# Designing a minibinder against lithostathine-1-like

A tyrosine on a helix of lithostathine-1-like, from Gigantopelta aegis, offers a binder a broad aromatic surface beside the edge of a β-strand. The starting design, a 63-residue minibinder, pairs a strand with that edge and lays a helix alongside.

Target (possibly one domain of the protein): MCYRLGLDKKNHDDAMAACQNDGGFLIRIDSQKKHDYFAELYQENVMSTSSQLWIDGDDSDDEDEWRFTDGTLMTYTHWASSEPDHNGDCVRIRLRNQKVEWWDDNCDRIHEYICETPTA

Starting binder: MKYKDLTEEEKKELAKELLERLEKNPRAIFSFEELKILMKYNKEDMKKKGKGIIQLYFRPEDL

Backbone model:
Amino acid sequence: MCYRLGLDKKNHDDAMAACQNDGGFLIRIDSQKKHDYFAELYQENVMSTSSQLWIDGDDSDDEDEWRFTDGTLMTYTHWASSEPDHNGDCVRIRLRNQKVEWWDDNCDRIHEYICETPTA
Amino acid sequence: MKYKDLTEEEKKELAKELLERLEKNPRAIFSFEELKILMKYNKEDMKKKGKGIIQLYFRPEDL
Repeated sequence: MCYRLGLDKKNHDDAMAACQNDGGFLIRIDSQKKHDYFAELYQENVMSTSSQLWIDGDDSDDEDEWRFTDGTLMTYTHWASSEPDHNGDCVRIRLRNQKVEWWDDNCDRIHEYICETPTA
Repeated sequence: MKYKDLTEEEKKELAKELLERLEKNPRAIFSFEELKILMKYNKEDMKKKGKGIIQLYFRPEDL
């Protein structure tokens, strides 16, 4: 897999479309190992501590049923302790209180993003 | 390439080479270790012309 860090802030739909133009999608973080690996983007100062990244995942059709864009139910999540609080239908990651965790957010907000693209 | 095996001077020299590679090819693919070095040692140059770098491609070694 090849990954793209999108530093031009986009809403969730536009971020997904940018990833799809590469032949991929917003990153699917489906394991603790993958979560920990990309949490290093913050811990190693690749991303600023205030940066938020869109990832694949939404529950817009069914409350509390989080799905990737391929329709697959998300079985791994890394929600912050108070999340999801139902103030949004899309998933972002951020650093807060020395922890990289998942938060739901309004899909129309603009954030940086990370794409996942199958490679040859 | 292992990030922790390089001296600070070696990392700064590598970071210059990585930035040049990115400037010549905006779709250059970095290792995650290269990405960390690129971003750590070029922050000031990126701040001065922040809108010049809108995307970074990388392939993790161990994922």

All structures and binding effects here are computed rather than measured. Each variant edits the running best, initially the starting binder. Edited residues always belong to the binder.

## The paired strand and the helix beside it

Leucine 56, in the binder's strand, makes a backbone hydrogen bond with target Leu5 and touches target Leu7. A colleague expects leucine 56 to valine to weaken binding. Do the predictions agree?

Result: No, predicted binding is stronger, and this variant becomes the running best. Valine keeps the backbone bond, while binder Met39 now reaches target Leu7. Valine's β-branched shape probably suits the strand.

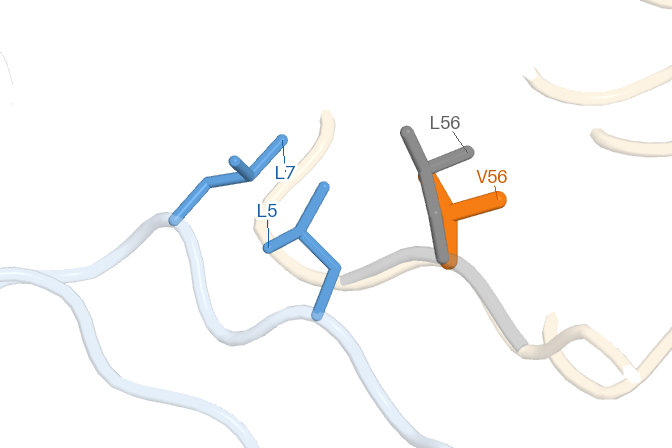
Leucine 56 to valine near target Leu5 and Leu7, with the old side chain gray, the new one orange and target residues blue. Dashes in these pictures mark polar contacts in a single prediction; only those that persist from model to model count as bonds in the text.

Isoleucine 29, in a loop, touches target Cys2. On the helix, methionine 39 touches target Leu7 and Val46, and lysine 43 bonds to target Asn45's backbone. Do isoleucine 29 to valine, methionine 39 to leucine and lysine 43 to arginine strengthen binding?

Result: No, predicted binding stays roughly level. Valine keeps Cys2, leucine meets Leu5 and Val46, and arginine forms a salt bridge with target Glu112. These conservative swaps seem to trade comparable contacts.

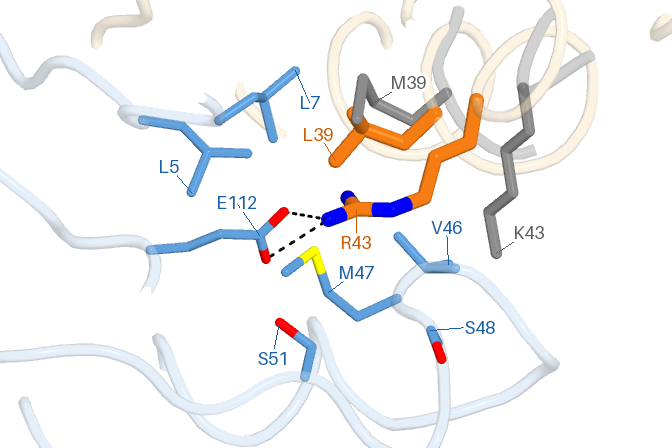
Lysine 43 to arginine and methionine 39 to leucine, with target Leu5, Leu7, Val46 and Glu112.

Valine 56 pairs with target Leu5, tyrosine 57 contacts target Cys2, Arg4 and Asp22, and arginine 59 hydrogen-bonds to target Thr119. With valine 56 to glutamate, tyrosine 57 to aspartate and arginine 59 to leucine, does binding go down?

Result: Yes, predicted binding drops sharply. The binder sits differently, and none of the new residues holds a steady contact. Placing acids along this partly hydrophobic edge may undo the pairing.

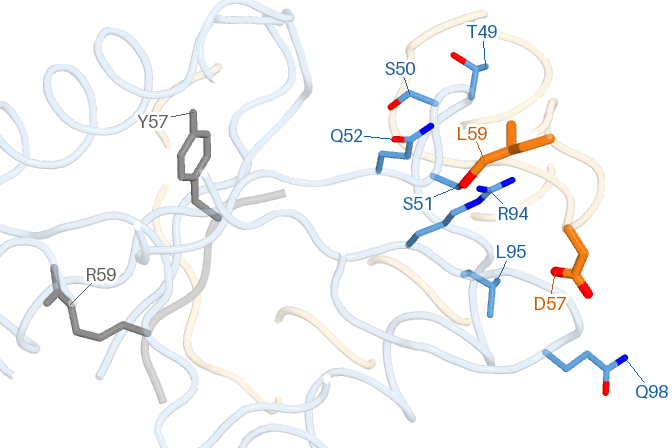
Tyrosine 57 to aspartate and arginine 59 to leucine, with the old binder laid onto the new pose near target Thr49, Gln52 and Arg94.

Methionine 39 touches target Leu7 and Val46, lysine 49 has no steady partner, and glutamine 55 hydrogen-bonds to target Arg4. Do methionine 39 to proline, lysine 49 to glutamine and glutamine 55 to histidine leave the target bound more firmly?

Result: No, far less firmly in the model. Histidine keeps the Arg4 bond and Gln49 stays free. Proline, now against target Asn45 and Val46, is the likeliest cause because it disrupts helices.

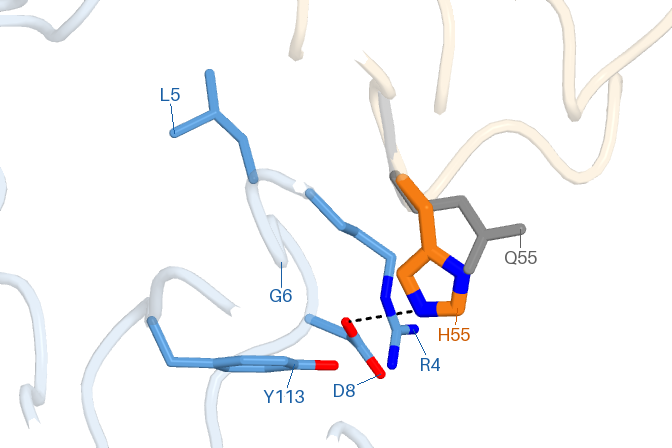
Glutamine 55 to histidine, with target Arg4, Leu5 and Asp8.

## The binder's tail and the aromatic patch

Phenylalanine 58 pairs with target Tyr3 and touches target Phe38. In the tail, glutamate 61 grazes target Tyr37, and leucine 63 lies against target Tyr3, Lys34, Tyr37 and Phe38. Is a colleague right to expect poorer binding from phenylalanine 58 to proline, glutamate 61 to arginine and leucine 63 to phenylalanine?

Result: Yes, predicted binding is much poorer, and no reliable placement emerges. Proline lacks both an aromatic ring and a backbone NH for pairing, making it the main suspect.

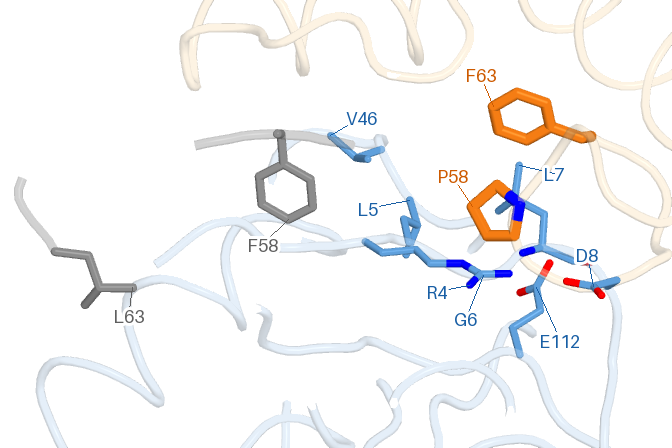
Phenylalanine 58 to proline and leucine 63 to phenylalanine, laid onto the earlier pose, with target Arg4, Leu5 and Leu7.

Proline 60 rests against target Tyr3 and Tyr37. Does proline 60 to alanine strengthen the hold?

Result: No, the computed hold is about the same. Alanine touches both tyrosines, so proline's rigid ring appears dispensable.

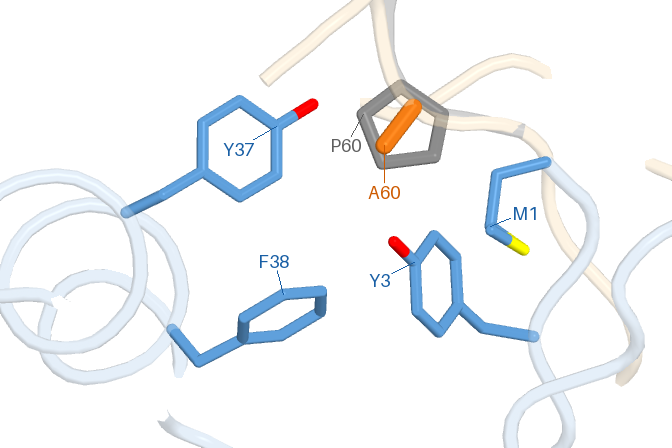
Proline 60 to alanine, with target Tyr3, Tyr37 and Phe38.

Aspartate 62 only brushes target Lys33 and Tyr37. If aspartate 62 to asparagine is introduced, does binding fall?

Result: No, it is predicted to hold steady. Asparagine still brushes Lys33, suggesting the charge contributes little.

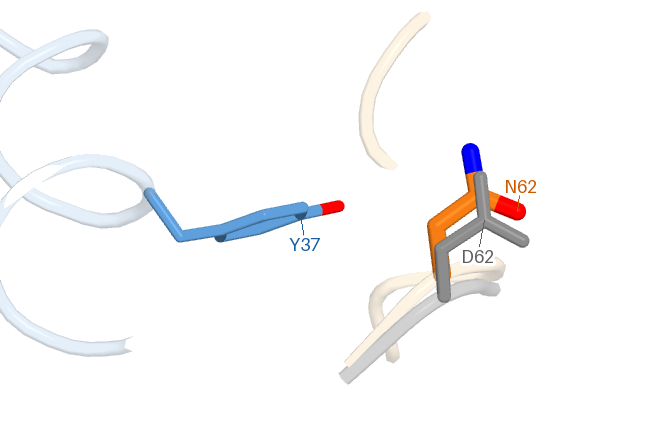
Aspartate 62 to asparagine beside target Tyr37.

Proline 60 and leucine 63 share target Tyr3 and Tyr37. Do proline 60 to tyrosine and leucine 63 to phenylalanine give a firmer complex?

Result: No, the modelled complex is about as firm. Tyr60 bonds to target Tyr37's backbone and reaches target Phe38, while Phe63 bonds to target Met1 and Tyr3. Losses may offset this: binder Phe32 leaves Tyr37, and binder Lys36 loses its salt bridge with target Glu40.

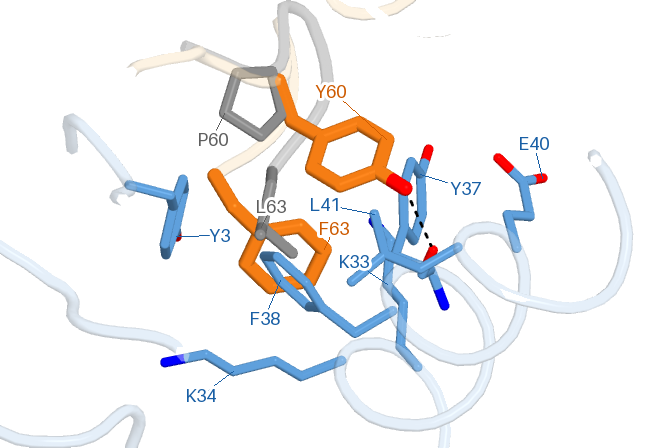
Leucine 63 to phenylalanine and proline 60 to tyrosine, with target Tyr3, Lys34, Tyr37 and Phe38.

## Along the strand edge and its flanks

Isoleucine 29 touches target Cys2, and phenylalanine 58 lies against target Tyr3 and Phe38. A colleague thinks isoleucine 29 to valine with phenylalanine 58 to glutamate binds more poorly. Is that so?

Result: Yes, the prediction is far worse, with no dependable binding position. Val29 was tolerated in an earlier combination, which points to the cost of putting glutamate's charge among aromatic rings.

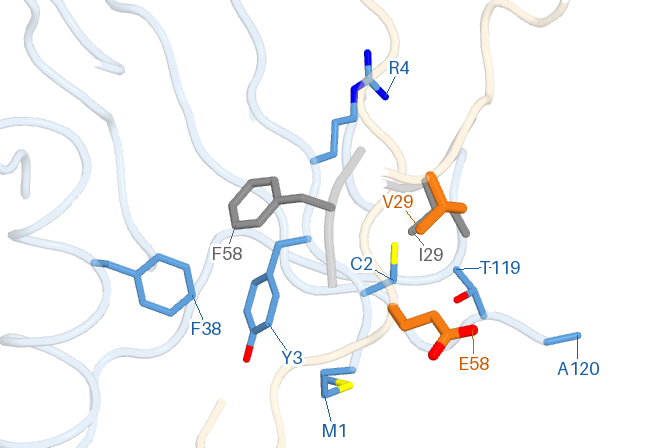
Phenylalanine 58 to glutamate and isoleucine 29 to valine, laid onto the earlier pose, with target Cys2, Tyr3 and Phe38.

Isoleucine 29 meets target Cys2, phenylalanine 32 on the helix covers target Tyr37, Glu40 and Leu41, and valine 56 pairs with target Leu5. Do isoleucine 29 to arginine, phenylalanine 32 to leucine and valine 56 to tyrosine strengthen binding?

Result: No, predicted binding is much weaker, and the model cannot place the binder with confidence. Added charge, a lost ring or crowding at the strand could each be responsible.

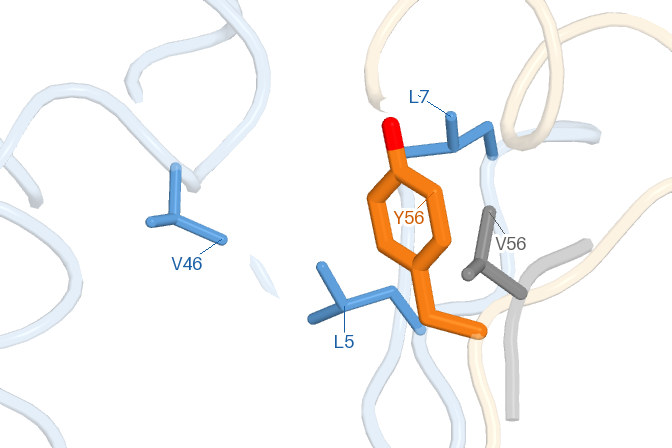
Valine 56 to tyrosine, with target Leu5, Leu7 and Val46.

Isoleucine 54, just before the strand, bonds to target Leu7's backbone and touches target Asp8. Does binding go down with isoleucine 54 to tyrosine?

Result: No, predicted binding holds steady. Both contacts persist, so the backbone probably matters more than the side chain.

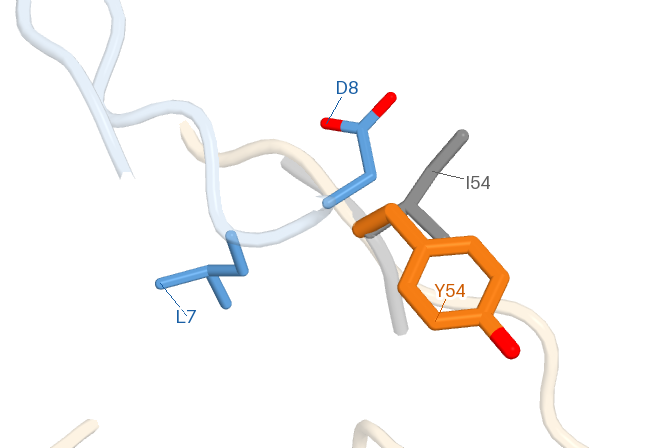
Isoleucine 54 to tyrosine, with target Leu7 and Asp8.

Phenylalanine 58 sits against target Tyr3 and Phe38. Does phenylalanine 58 to tyrosine leave the target more firmly bound?

Result: No, much less firmly, by prediction. Tyrosine keeps the backbone bond and also touches target Leu5 and Leu41, so lost contacts do not explain it. Its hydroxyl is probably buried among hydrophobic side chains without a partner.

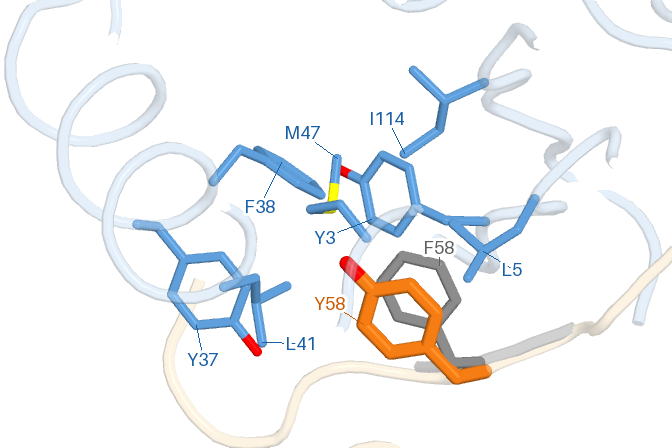
Phenylalanine 58 to tyrosine, with target Tyr3, Leu5, Phe38 and Leu41.

## Across the helix, strand and tail

Lysine 36 forms a salt bridge with target Glu40, glutamine 55 bonds to target Arg4, and leucine 63 touches target Tyr3, Lys34, Tyr37 and Phe38. Would lysine 36 to histidine, glutamine 55 to phenylalanine and leucine 63 to tyrosine bind more poorly, as a colleague suspects?

Result: Yes, far more poorly in the model. The salt bridge and Arg4 hydrogen bond vanish, and Tyr63 leaves Tyr3 and Phe38. Any of these losses may contribute.

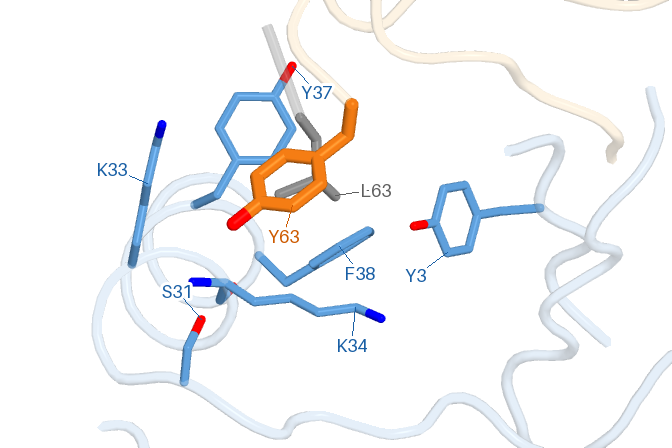
Leucine 63 to tyrosine, with target Tyr3, Lys34, Tyr37 and Phe38.

Asparagine 42, on the helix, has no steady target contact, and proline 60 touches target Tyr3 and Tyr37. Do asparagine 42 to serine and proline 60 to isoleucine strengthen the hold?

Result: Yes, predicted binding improves, giving a new running best. Isoleucine adds target Phe38, and binder Lys36 gains a salt bridge with target Glu44. Isoleucine may fit the aromatic patch better, though serine, despite making no steady contact, could also help.

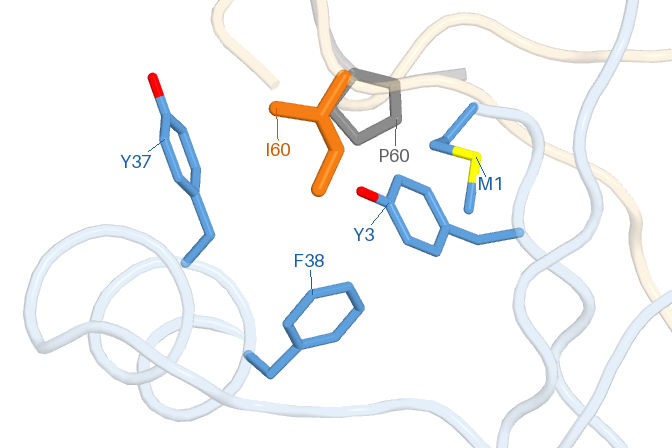
Proline 60 to isoleucine, with target Tyr3, Tyr37 and Phe38.

Phenylalanine 32 covers target Tyr37, Glu40 and Leu41, and methionine 39 now spans target Leu5, Leu7 and Val46. With phenylalanine 32 to lysine and methionine 39 to valine, does binding drop?

Result: Yes, steeply in the prediction. Lysine forms a salt bridge with Glu40 but leaves Leu41, and valine reaches only Val46. The new charge pair apparently cannot replace the hydrophobic cover.

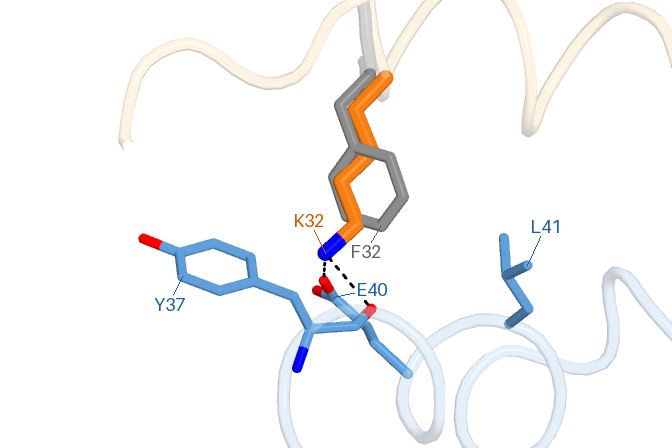
Phenylalanine 32 to lysine, with target Tyr37, Glu40 and Leu41.

Leucine 35, on the helix, grazes target Leu5 and Leu41, methionine 39 touches target Leu5, Leu7 and Val46, and glycine 52, in a loop, has no steady partner. Do leucine 35 to alanine, methionine 39 to leucine and glycine 52 to lysine give a firmer hold?

Result: Yes, the computed hold is firmer, and this becomes the running best. Leu39 keeps Leu5 and Val46, while Ala35 and Lys52 make no steady contact. Binder Lys40 gains a bond to target Glu44's backbone. The helix may settle better, but no single edit can be credited.

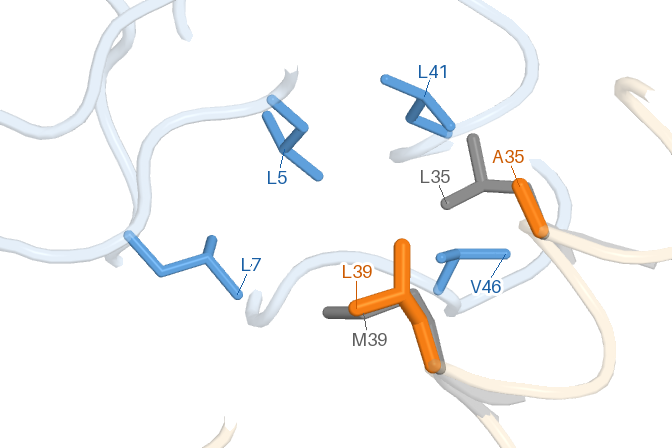
Methionine 39 to leucine and leucine 35 to alanine, with target Leu5, Leu7, Leu41 and Val46.

Arginine 21, in the binder's first helix, has no steady target contact, and isoleucine 54 bonds to target Leu7's backbone. Is a colleague right that arginine 21 to isoleucine with isoleucine 54 to tyrosine binds more poorly?

Result: No, predicted binding is comparable. Ile21 has no steady partner either, and Tyr54 preserves the backbone bond.

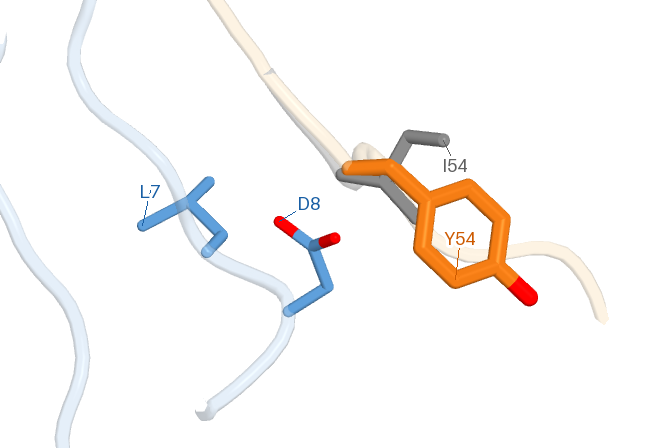
Isoleucine 54 to tyrosine, with target Leu7 and Asp8.

## What the target asks of a binder

The best design overall carries Ala35, Leu39, Ser42, Lys52, Val56 and Ile60. Its modelled interface is confident, and it is predicted to bind far better than the start.

Final binder: MKYKDLTEEEKKELAKELLERLEKNPRAIFSFEEAKILLKYSKEDMKKKGKKIIQVYFRIEDL

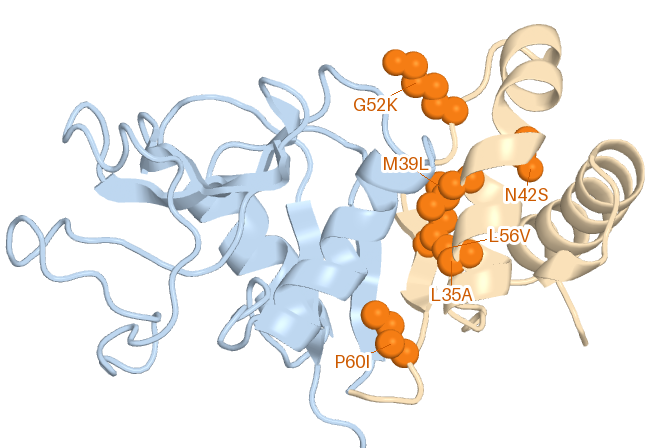
The final complex, with the target pale blue, the binder pale orange and side chains that differ from the start as orange spheres.

The predictions favor backbone pairing of binder positions 54, 56 and 58 with target Leu7, Leu5 and Tyr3. Valine suits 56, while 54 accepts isoleucine or tyrosine. Position 58 wants phenylalanine, and even an added hydroxyl is costly. The favored designs keep Tyr57 against target Arg4 and Asp22, and a hydrogen-bonding side chain at 55.

Around target Tyr37, they favor hydrophobic cover from binder Phe32, Ile60 and Leu63. On the binder's helix, leucine or methionine at 39 meets target Leu5 and Val46, and Lys36 complements target Glu40 and Glu44. They argue against proline in that helix or the strand, acids along the paired edge, and trading hydrophobic cover for charge, although that evidence comes from combined edits.